# Side-chain replacements in a nanobody against an IS110 family transposase

The target is an IS110 family transposase from Pseudomonadota.

Target sequence: MQVLYPRCAGLDVHKDTIVACVRCVSAPTHQEVRSFESTTGGLLALADWLAAHACTHVAMEATGIYWKPVWHILE

Starting nanobody, numbered sequentially along the chain: QVQLQESGGGLVQAGGSLRLSCAASGRLSSINLVGWYRQAPGKERELVATIIKNGNTYYADSVRGRFTIARDNAKNTVYLQMNSLNPEDTAVYYCNALKIDEEILMIFLYWGQGTQVTVSS

Computed backbone of the complex, before any changes:
Amino acid sequence: MQVLYPRCAGLDVHKDTIVACVRCVSAPTHQEVRSFESTTGGLLALADWLAAHACTHVAMEATGIYWKPVWHILE
Amino acid sequence: QVQLQESGGGLVQAGGSLRLSCAASGRLSSINLVGWYRQAPGKERELVATIIKNGNTYYADSVRGRFTIARDNAKNTVYLQMNSLNPEDTAVYYCNALKIDEEILMIFLYWGQGTQVTVSS
Repeated sequence: MQVLYPRCAGLDVHKDTIVACVRCVSAPTHQEVRSFESTTGGLLALADWLAAHACTHVAMEATGIYWKPVWHILE
Repeated sequence: QVQLQESGGGLVQAGGSLRLSCAASGRLSSINLVGWYRQAPGKERELVATIIKNGNTYYADSVRGRFTIARDNAKNTVYLQMNSLNPEDTAVYYCNALKIDEEILMIFLYWGQGTQVTVSS
């Protein structure tokens, strides 16, 4: 089943960086890419950026073990 | 699914104080990050304060020392205490929650409907 959201994002989480892509389905469709550090400050900036783009659903890429320790910072 | 409801806004004179509340319908203890945002007429929405799950807090420079964010997990509520208010603080204030679901590798963001704060000179 495919769910379509007008404001969504994908995250590619690496050891030291997170590459985020936000896609807004409008006329014209807008897409924006930005990198953030895998630190507390970087994660807070990422959260703010996602909120500023009114994202509701964000998928994380499951490309290894880095997303767990990075997001553990917010615990 | 988390639903957020802001309250506590109103009209206040410059120099006054207000406390905003953000009540969560789900378990607040499962939320990784709660932020307060504000949007003044004709301006973009801006982050005011953030509290993360471990209790650490962060503030925009414009409100540091005047505003305090706090979380009460037993009441499922996040508060924003606003002191020494000035007319530039006039805005609609929104709370936002970020929840990480590790089982499905998703992050969800939830918004409240907002509460109006008006500071008269």

All structures and binding outcomes here are computational predictions, and none has been measured.

## 1. Y58K

Binder Y58, in CDR2, rests against target L44. Our calculations indicate that Y58K strongly disfavors complex formation, so the starting design remains the parent sequence. The mutant has no reliably modelled binding mode. Lysine may be a poor substitute for a broad ring against leucine.

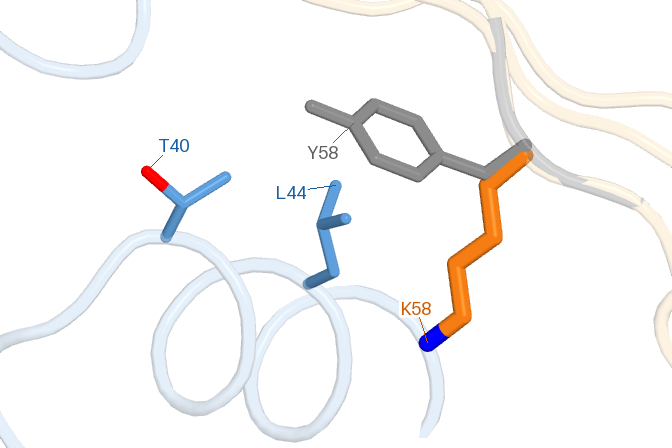
Y58K laid onto the earlier design's pose near target T40 and L44, with the old side chain gray, the new one orange and target residues blue. These views use one predicted model apiece and draw its polar contacts as dashes; a bond that most other predictions lack is treated as absent in the text.

## 2. K53M

Binder K53, in CDR2, lies against target E75. The sequence containing K53M is predicted to bind about as tightly as the parent sequence, and is not adopted. Methionine keeps that contact and adds a backbone hydrogen bond with target L74, suggesting that the positive charge is dispensable.

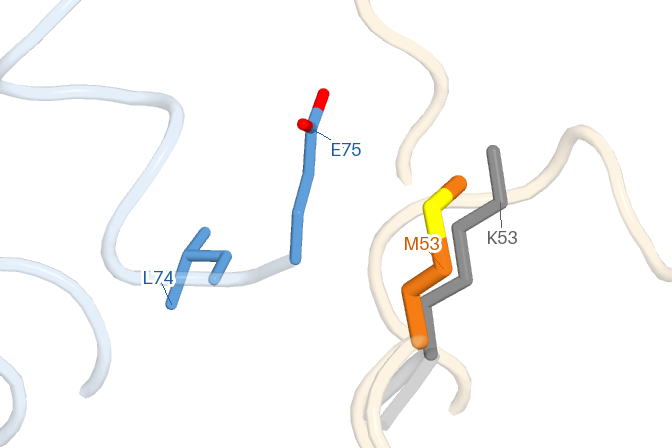
K53M beside target L74 and E75.

## 3. K53Y

This replacement puts a ring where binder K53 meets target E75. Versus the parent sequence, K53Y is predicted to bind worse and is dropped. Tyrosine only grazes target L74 and E75, and binder Y37 loses its hydrogen bond to target D48. A slender, flexible chain seems to fit here better.

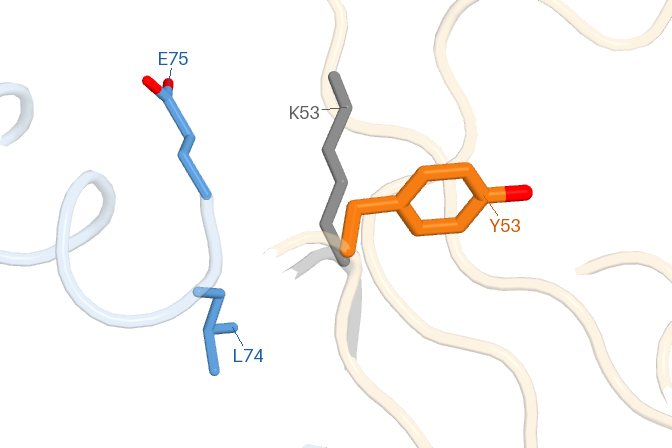
K53Y beside target L74 and E75.

## 4. I52Y, M106K, L109V

Binder I52 in CDR2 touches target L74. In CDR3, M106 lies along target strand residues H57, V58 and A59, while L109 contacts target L50, A51 and C55 and pairs its backbone with target T56. When I52Y, M106K and L109V enter the parent sequence together, predicted binding declines sharply, and all are discarded. No convincing complex emerges. Disturbed nonpolar packing is plausible, but no single replacement can be blamed.

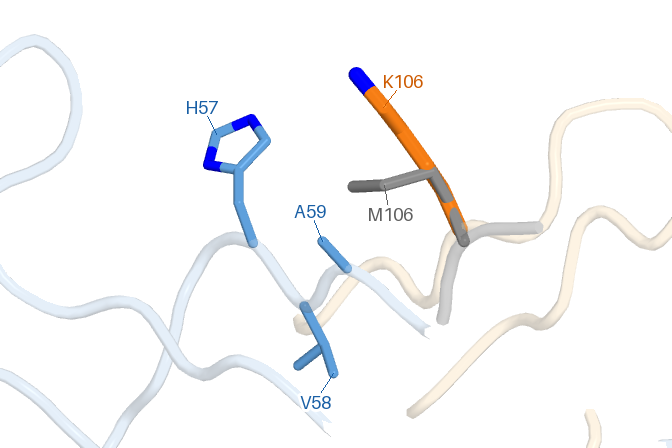
M106K beside target H57, V58 and A59.

## 5. Y58K, M106D

Binder Y58 covers target L44, and binder M106 runs along target H57 to A59. In the Y58K, M106D mutant, the modelled interaction is greatly weakened, and the parent sequence stays. The nanobody finds no dependable placement. Y58K does this alone, so the effect of aspartate at 106 is unresolved.

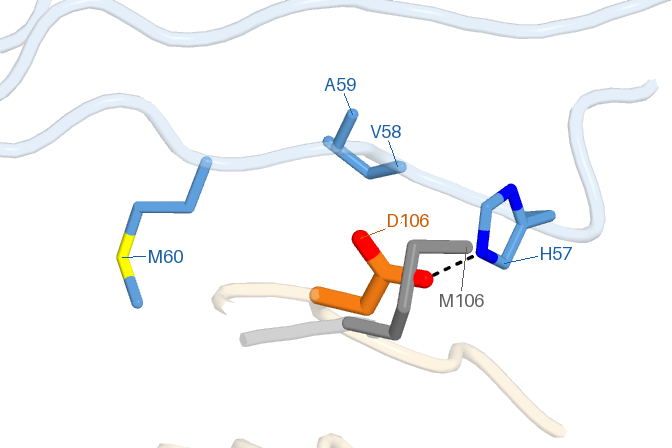
M106D beside target H57, V58, A59 and M60.

## 6. T50F

Binder T50, in CDR2, just brushes target L44. Calculations indicate that T50F strongly disfavors the complex, and it is set aside. With no trustworthy structure to inspect, one possibility is that the ring crowds a space suited to a small residue.

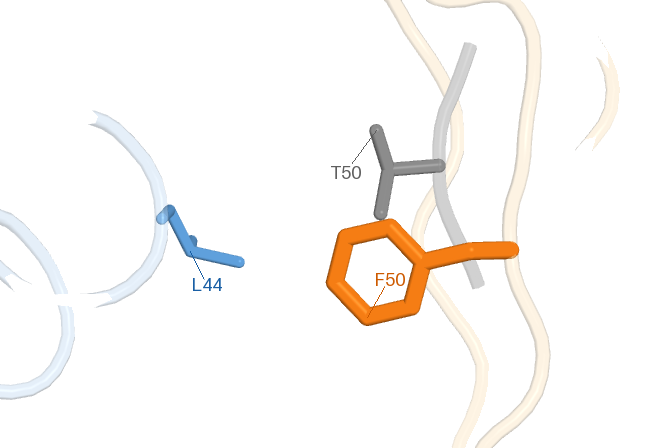
T50F beside target L44.

## 7. L105P

Binder L105, in CDR3, contacts target A62 and W67 and shares a backbone hydrogen bond with target M60. The sequence containing L105P is predicted to bind more tightly and becomes the parent sequence.

Proline keeps the hydrogen bond, which needs only its carbonyl, and nestles against target M60 and W67. Binder E102 moves away from target W67 and the like-charged E75, gaining a backbone hydrogen bond to target K68. Proline may stiffen the loop in a favorable shape.

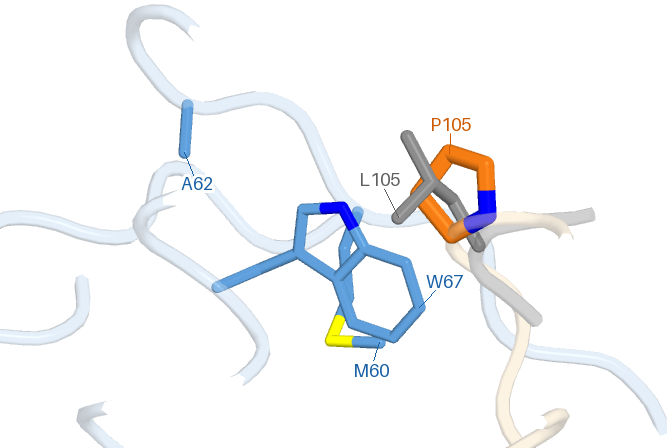
L105P among target M60, A62 and W67.

## 8. N54H

Binder N54, in CDR2, touches target E75 and hydrogen-bonds to its backbone. Versus the parent sequence, N54H is expected to bind worse, so asparagine stays. Histidine retains the contact without the hydrogen bond, probably because its ring cannot reproduce the amide's geometry.

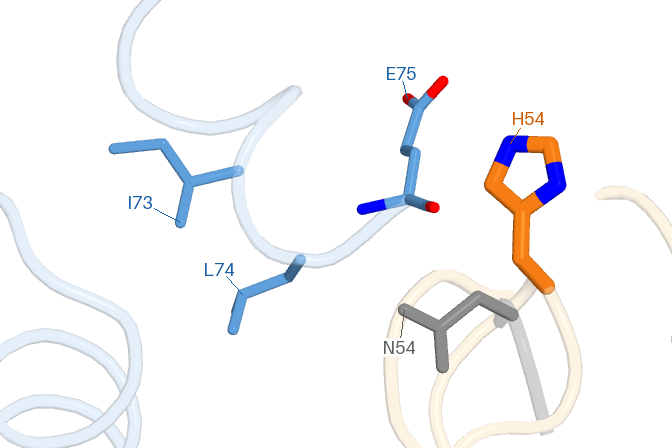
N54H near target I73, L74 and E75.

## 9. P105N

Binder P105 sits against target M60 and W67, with a backbone hydrogen bond to that methionine. When P105N is introduced, predicted binding falls steeply, and proline is retained. No credible bound arrangement results. Both leucine and proline support a modelled complex, so this site likely wants a nonpolar side chain.

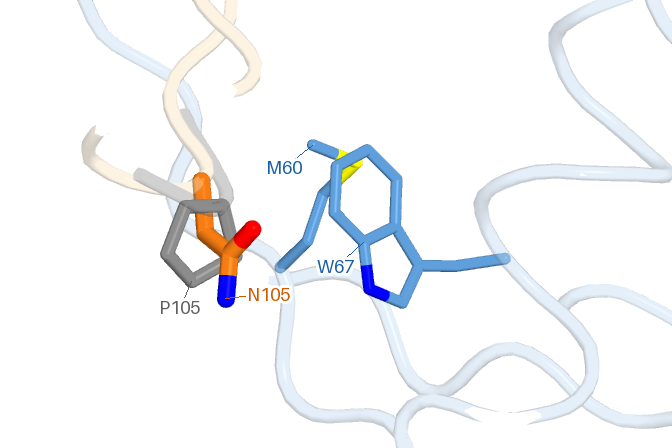
P105N beside target M60 and W67.

## 10. I100V, F108Y

In CDR3, binder I100 contacts target W67 and W71, and binder F108 leans on target H57. In the I100V, F108Y mutant, the predicted interaction is strengthened, and both replacements enter the parent sequence.

Each new residue keeps its predecessor's partners, while binder L98 now reaches target W71. The smaller valine may let the loop settle closer, although the contribution of each replacement is unknown.

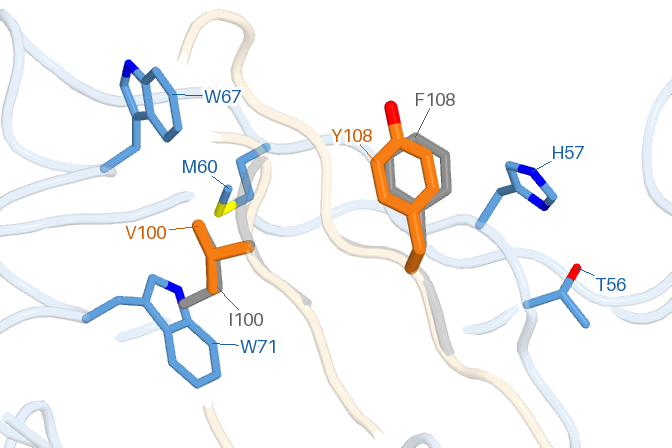
I100V and F108Y with target T56, H57, M60, W67 and W71.

## 11. L33Y, N96D, L109V

Binder L33 in CDR1 skims target L44, A47 and L74, and N96 in CDR3 skims target A51. Binder L109 contacts target L50, A51 and C55, with a backbone bond to T56. Calculations indicate that L33Y, N96D and L109V together strongly disfavor association, and none is kept. The mutant cannot be placed with confidence. L109V also appears in mutant 4, which casts suspicion on the shorter side chain without isolating it.

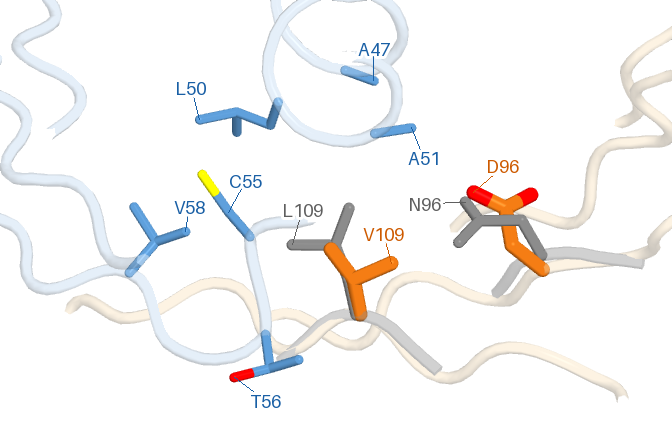
L109V and N96D laid onto the earlier design's pose near target A47, L50, A51, C55, T56 and V58.

## 12. Y108S, L109Q

Binder Y108 rests on target H57, and binder L109 occupies the patch of target L50, A51 and C55. The sequence containing Y108S and L109Q is predicted to bind far more loosely and is rejected.

Serine makes only glancing contact with target T56 and H57, and binder M106 loses target A59. Glutamine keeps the backbone pairing with target T56 and hydrogen-bonds to the backbone of target L50, A51 and C55. These bonds apparently cannot offset the packing lost across the pair.

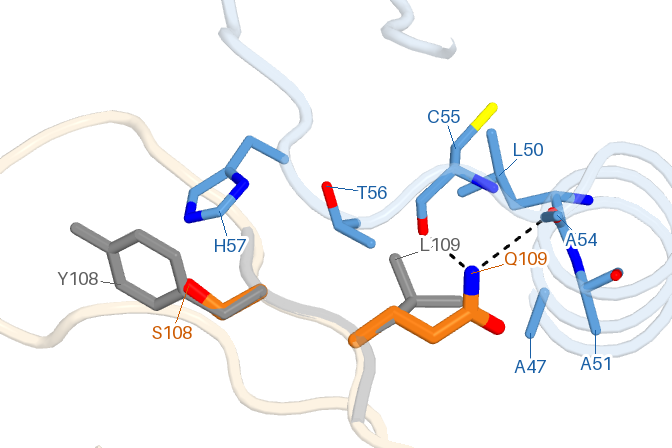
L109Q and Y108S with target A47, L50, A51, A54, C55, T56 and H57.

## 13. Y58R

Binder Y58 still lies against target L44. Versus the parent sequence, Y58R is predicted to bind better and is carried forward.

Arginine keeps that contact and forms a salt bridge with target D48. In the binder framework, Y37 gains packing with target D48, and R45 and W111 with target A54, while binder L98 loses target W71 and L109 loses target A51. Given the Y58K result, charge alone seems insufficient. Arginine's reach and flat guanidinium group may matter, though lysine was tried in an earlier parent sequence.

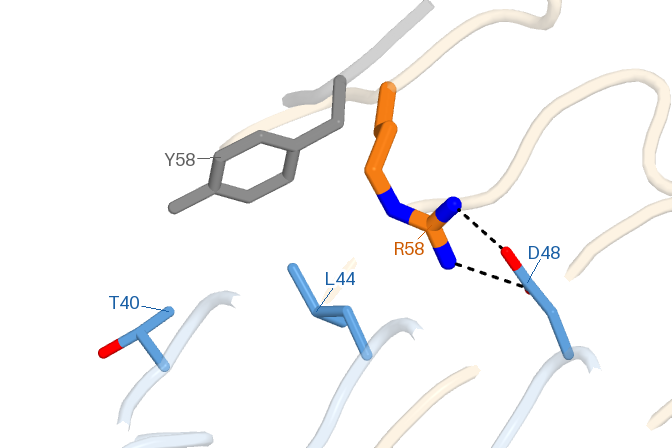
Y58R with target T40, L44 and D48.

## 14. L33A, R58V, E103K

Binder L33 lightly touches target L44 and A47, and R58 contacts target L44 and pairs with D48. Binder E103, in CDR3, grazes target W67 and K68. When L33A, R58V and E103K are introduced, predicted binding drops markedly, and the parent sequence stands.

Alanine makes no lasting contact, lysine only brushes target W67, and valine keeps target L44 without the salt bridge. Binder Y37 also loses its hydrogen bond to target D48, and binder R45 and W111 leave target A54. Leaving D48 without those polar partners is a likely, but not isolated, cause.

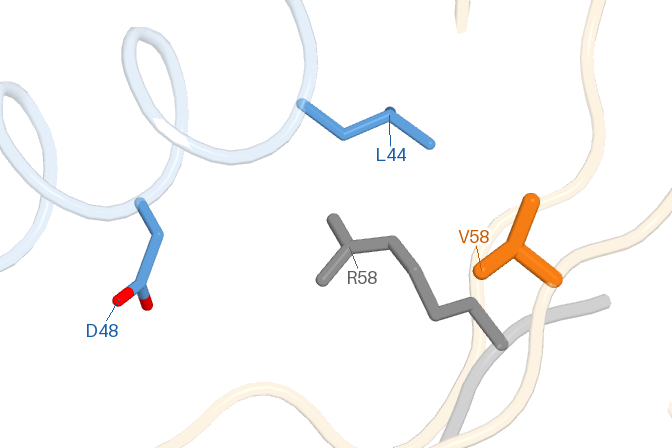
R58V beside target L44 and D48.

## 15. V34T, I52F, L98F

Binder V34 in CDR1 has no persistent target contact, I52 now only skims target L74, and L98 in CDR3 touches target A47. In the V34T, I52F, L98F mutant, the computed interaction is strengthened, making it the parent sequence.

Binder F52 spans target L44 and L74, F98 spans target A47 and W71, and T34 makes no steady contact. Binder L47 loses target D48, and binder M106 loses target H57. The rings plausibly fill the nonpolar surface more fully, but credit belongs to the set.

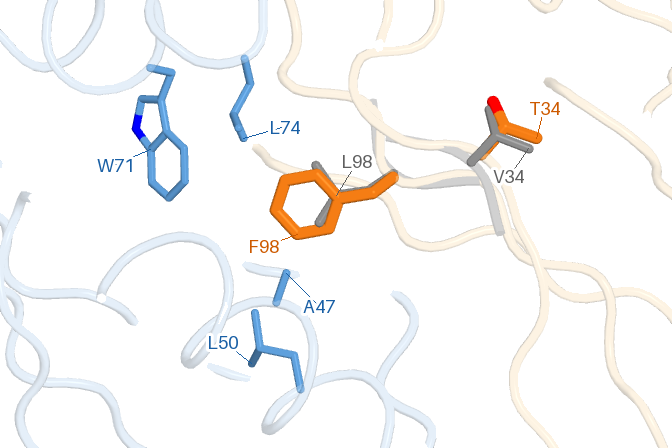
L98F and V34T with target A47, L50, W71 and L74.

## 16. V100T

Binder V100 sits against target W71. Calculations indicate that V100T disfavors complex formation, so valine stays. Threonine keeps the contact and binder M106 regains target H57, but binder E102 loses its backbone hydrogen bond to target K68. A hydroxyl probably suits the tryptophan surface less well than the hydrocarbon of valine or isoleucine.

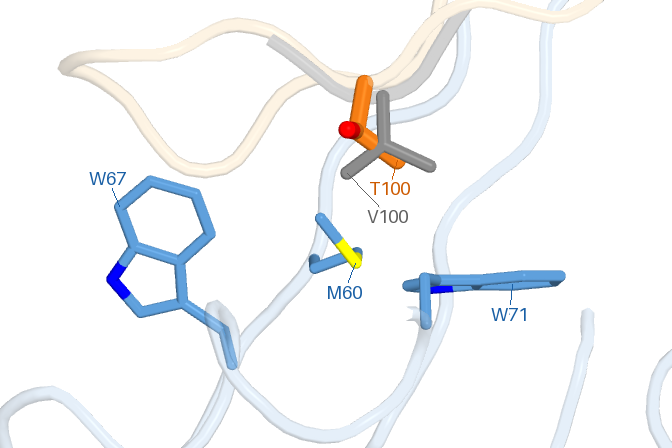
V100T near target M60, W67 and W71.

## The resulting design and what the target favors

Mutant 15 is the best overall and is predicted to bind far better than the start. It carries V34T, I52F, Y58R, L98F, I100V, L105P and F108Y.

Final sequence: QVQLQESGGGLVQAGGSLRLSCAASGRLSSINLTGWYRQAPGKERELVATIFKNGNTRYADSVRGRFTIARDNAKNTVYLQMNSLNPEDTAVYYCNAFKVDEEIPMIYLYWGQGTQVTVSS

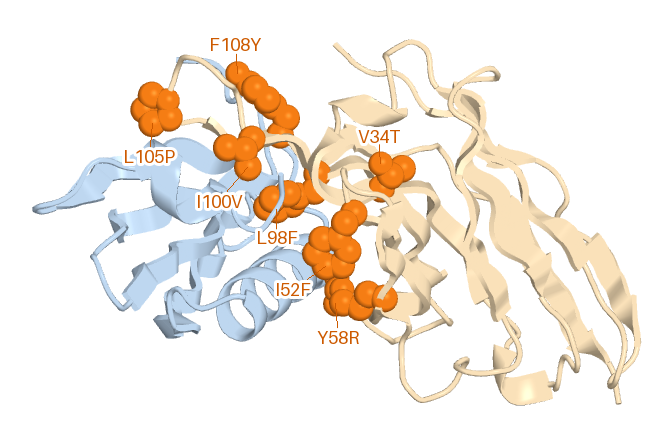
The whole final complex, with the target pale blue, the binder pale orange and side chains that differ from the start as orange spheres.

The predictions favor a CDR3 whose backbone pairs with target M60, V58 and T56 through binder positions 105, 107 and 109. Nonpolar side chains surround this pairing: proline at 105 against target M60 and W67, M106 and I107 along the strand, and leucine at 109 against target L50 and A51. The best design also has an aromatic ring at 108 on target H57, a small aliphatic residue at 100 on target W71, and phenylalanines at 52 and 98 covering target L44, L74, A47 and W71.

The favored polar contacts are specific: binder R58 and Y37 engage target D48, E102 bonds to target K68, and asparagine is preferred to histidine at 54 beside target E75.

The predictions disfavor lysine at binder position 58, bulky rings at 50 and 53, and polar replacements at 100 and 105. Shrinking or adding polarity to 106, 108 and 109 also looks risky, although those replacements are tested only in combinations.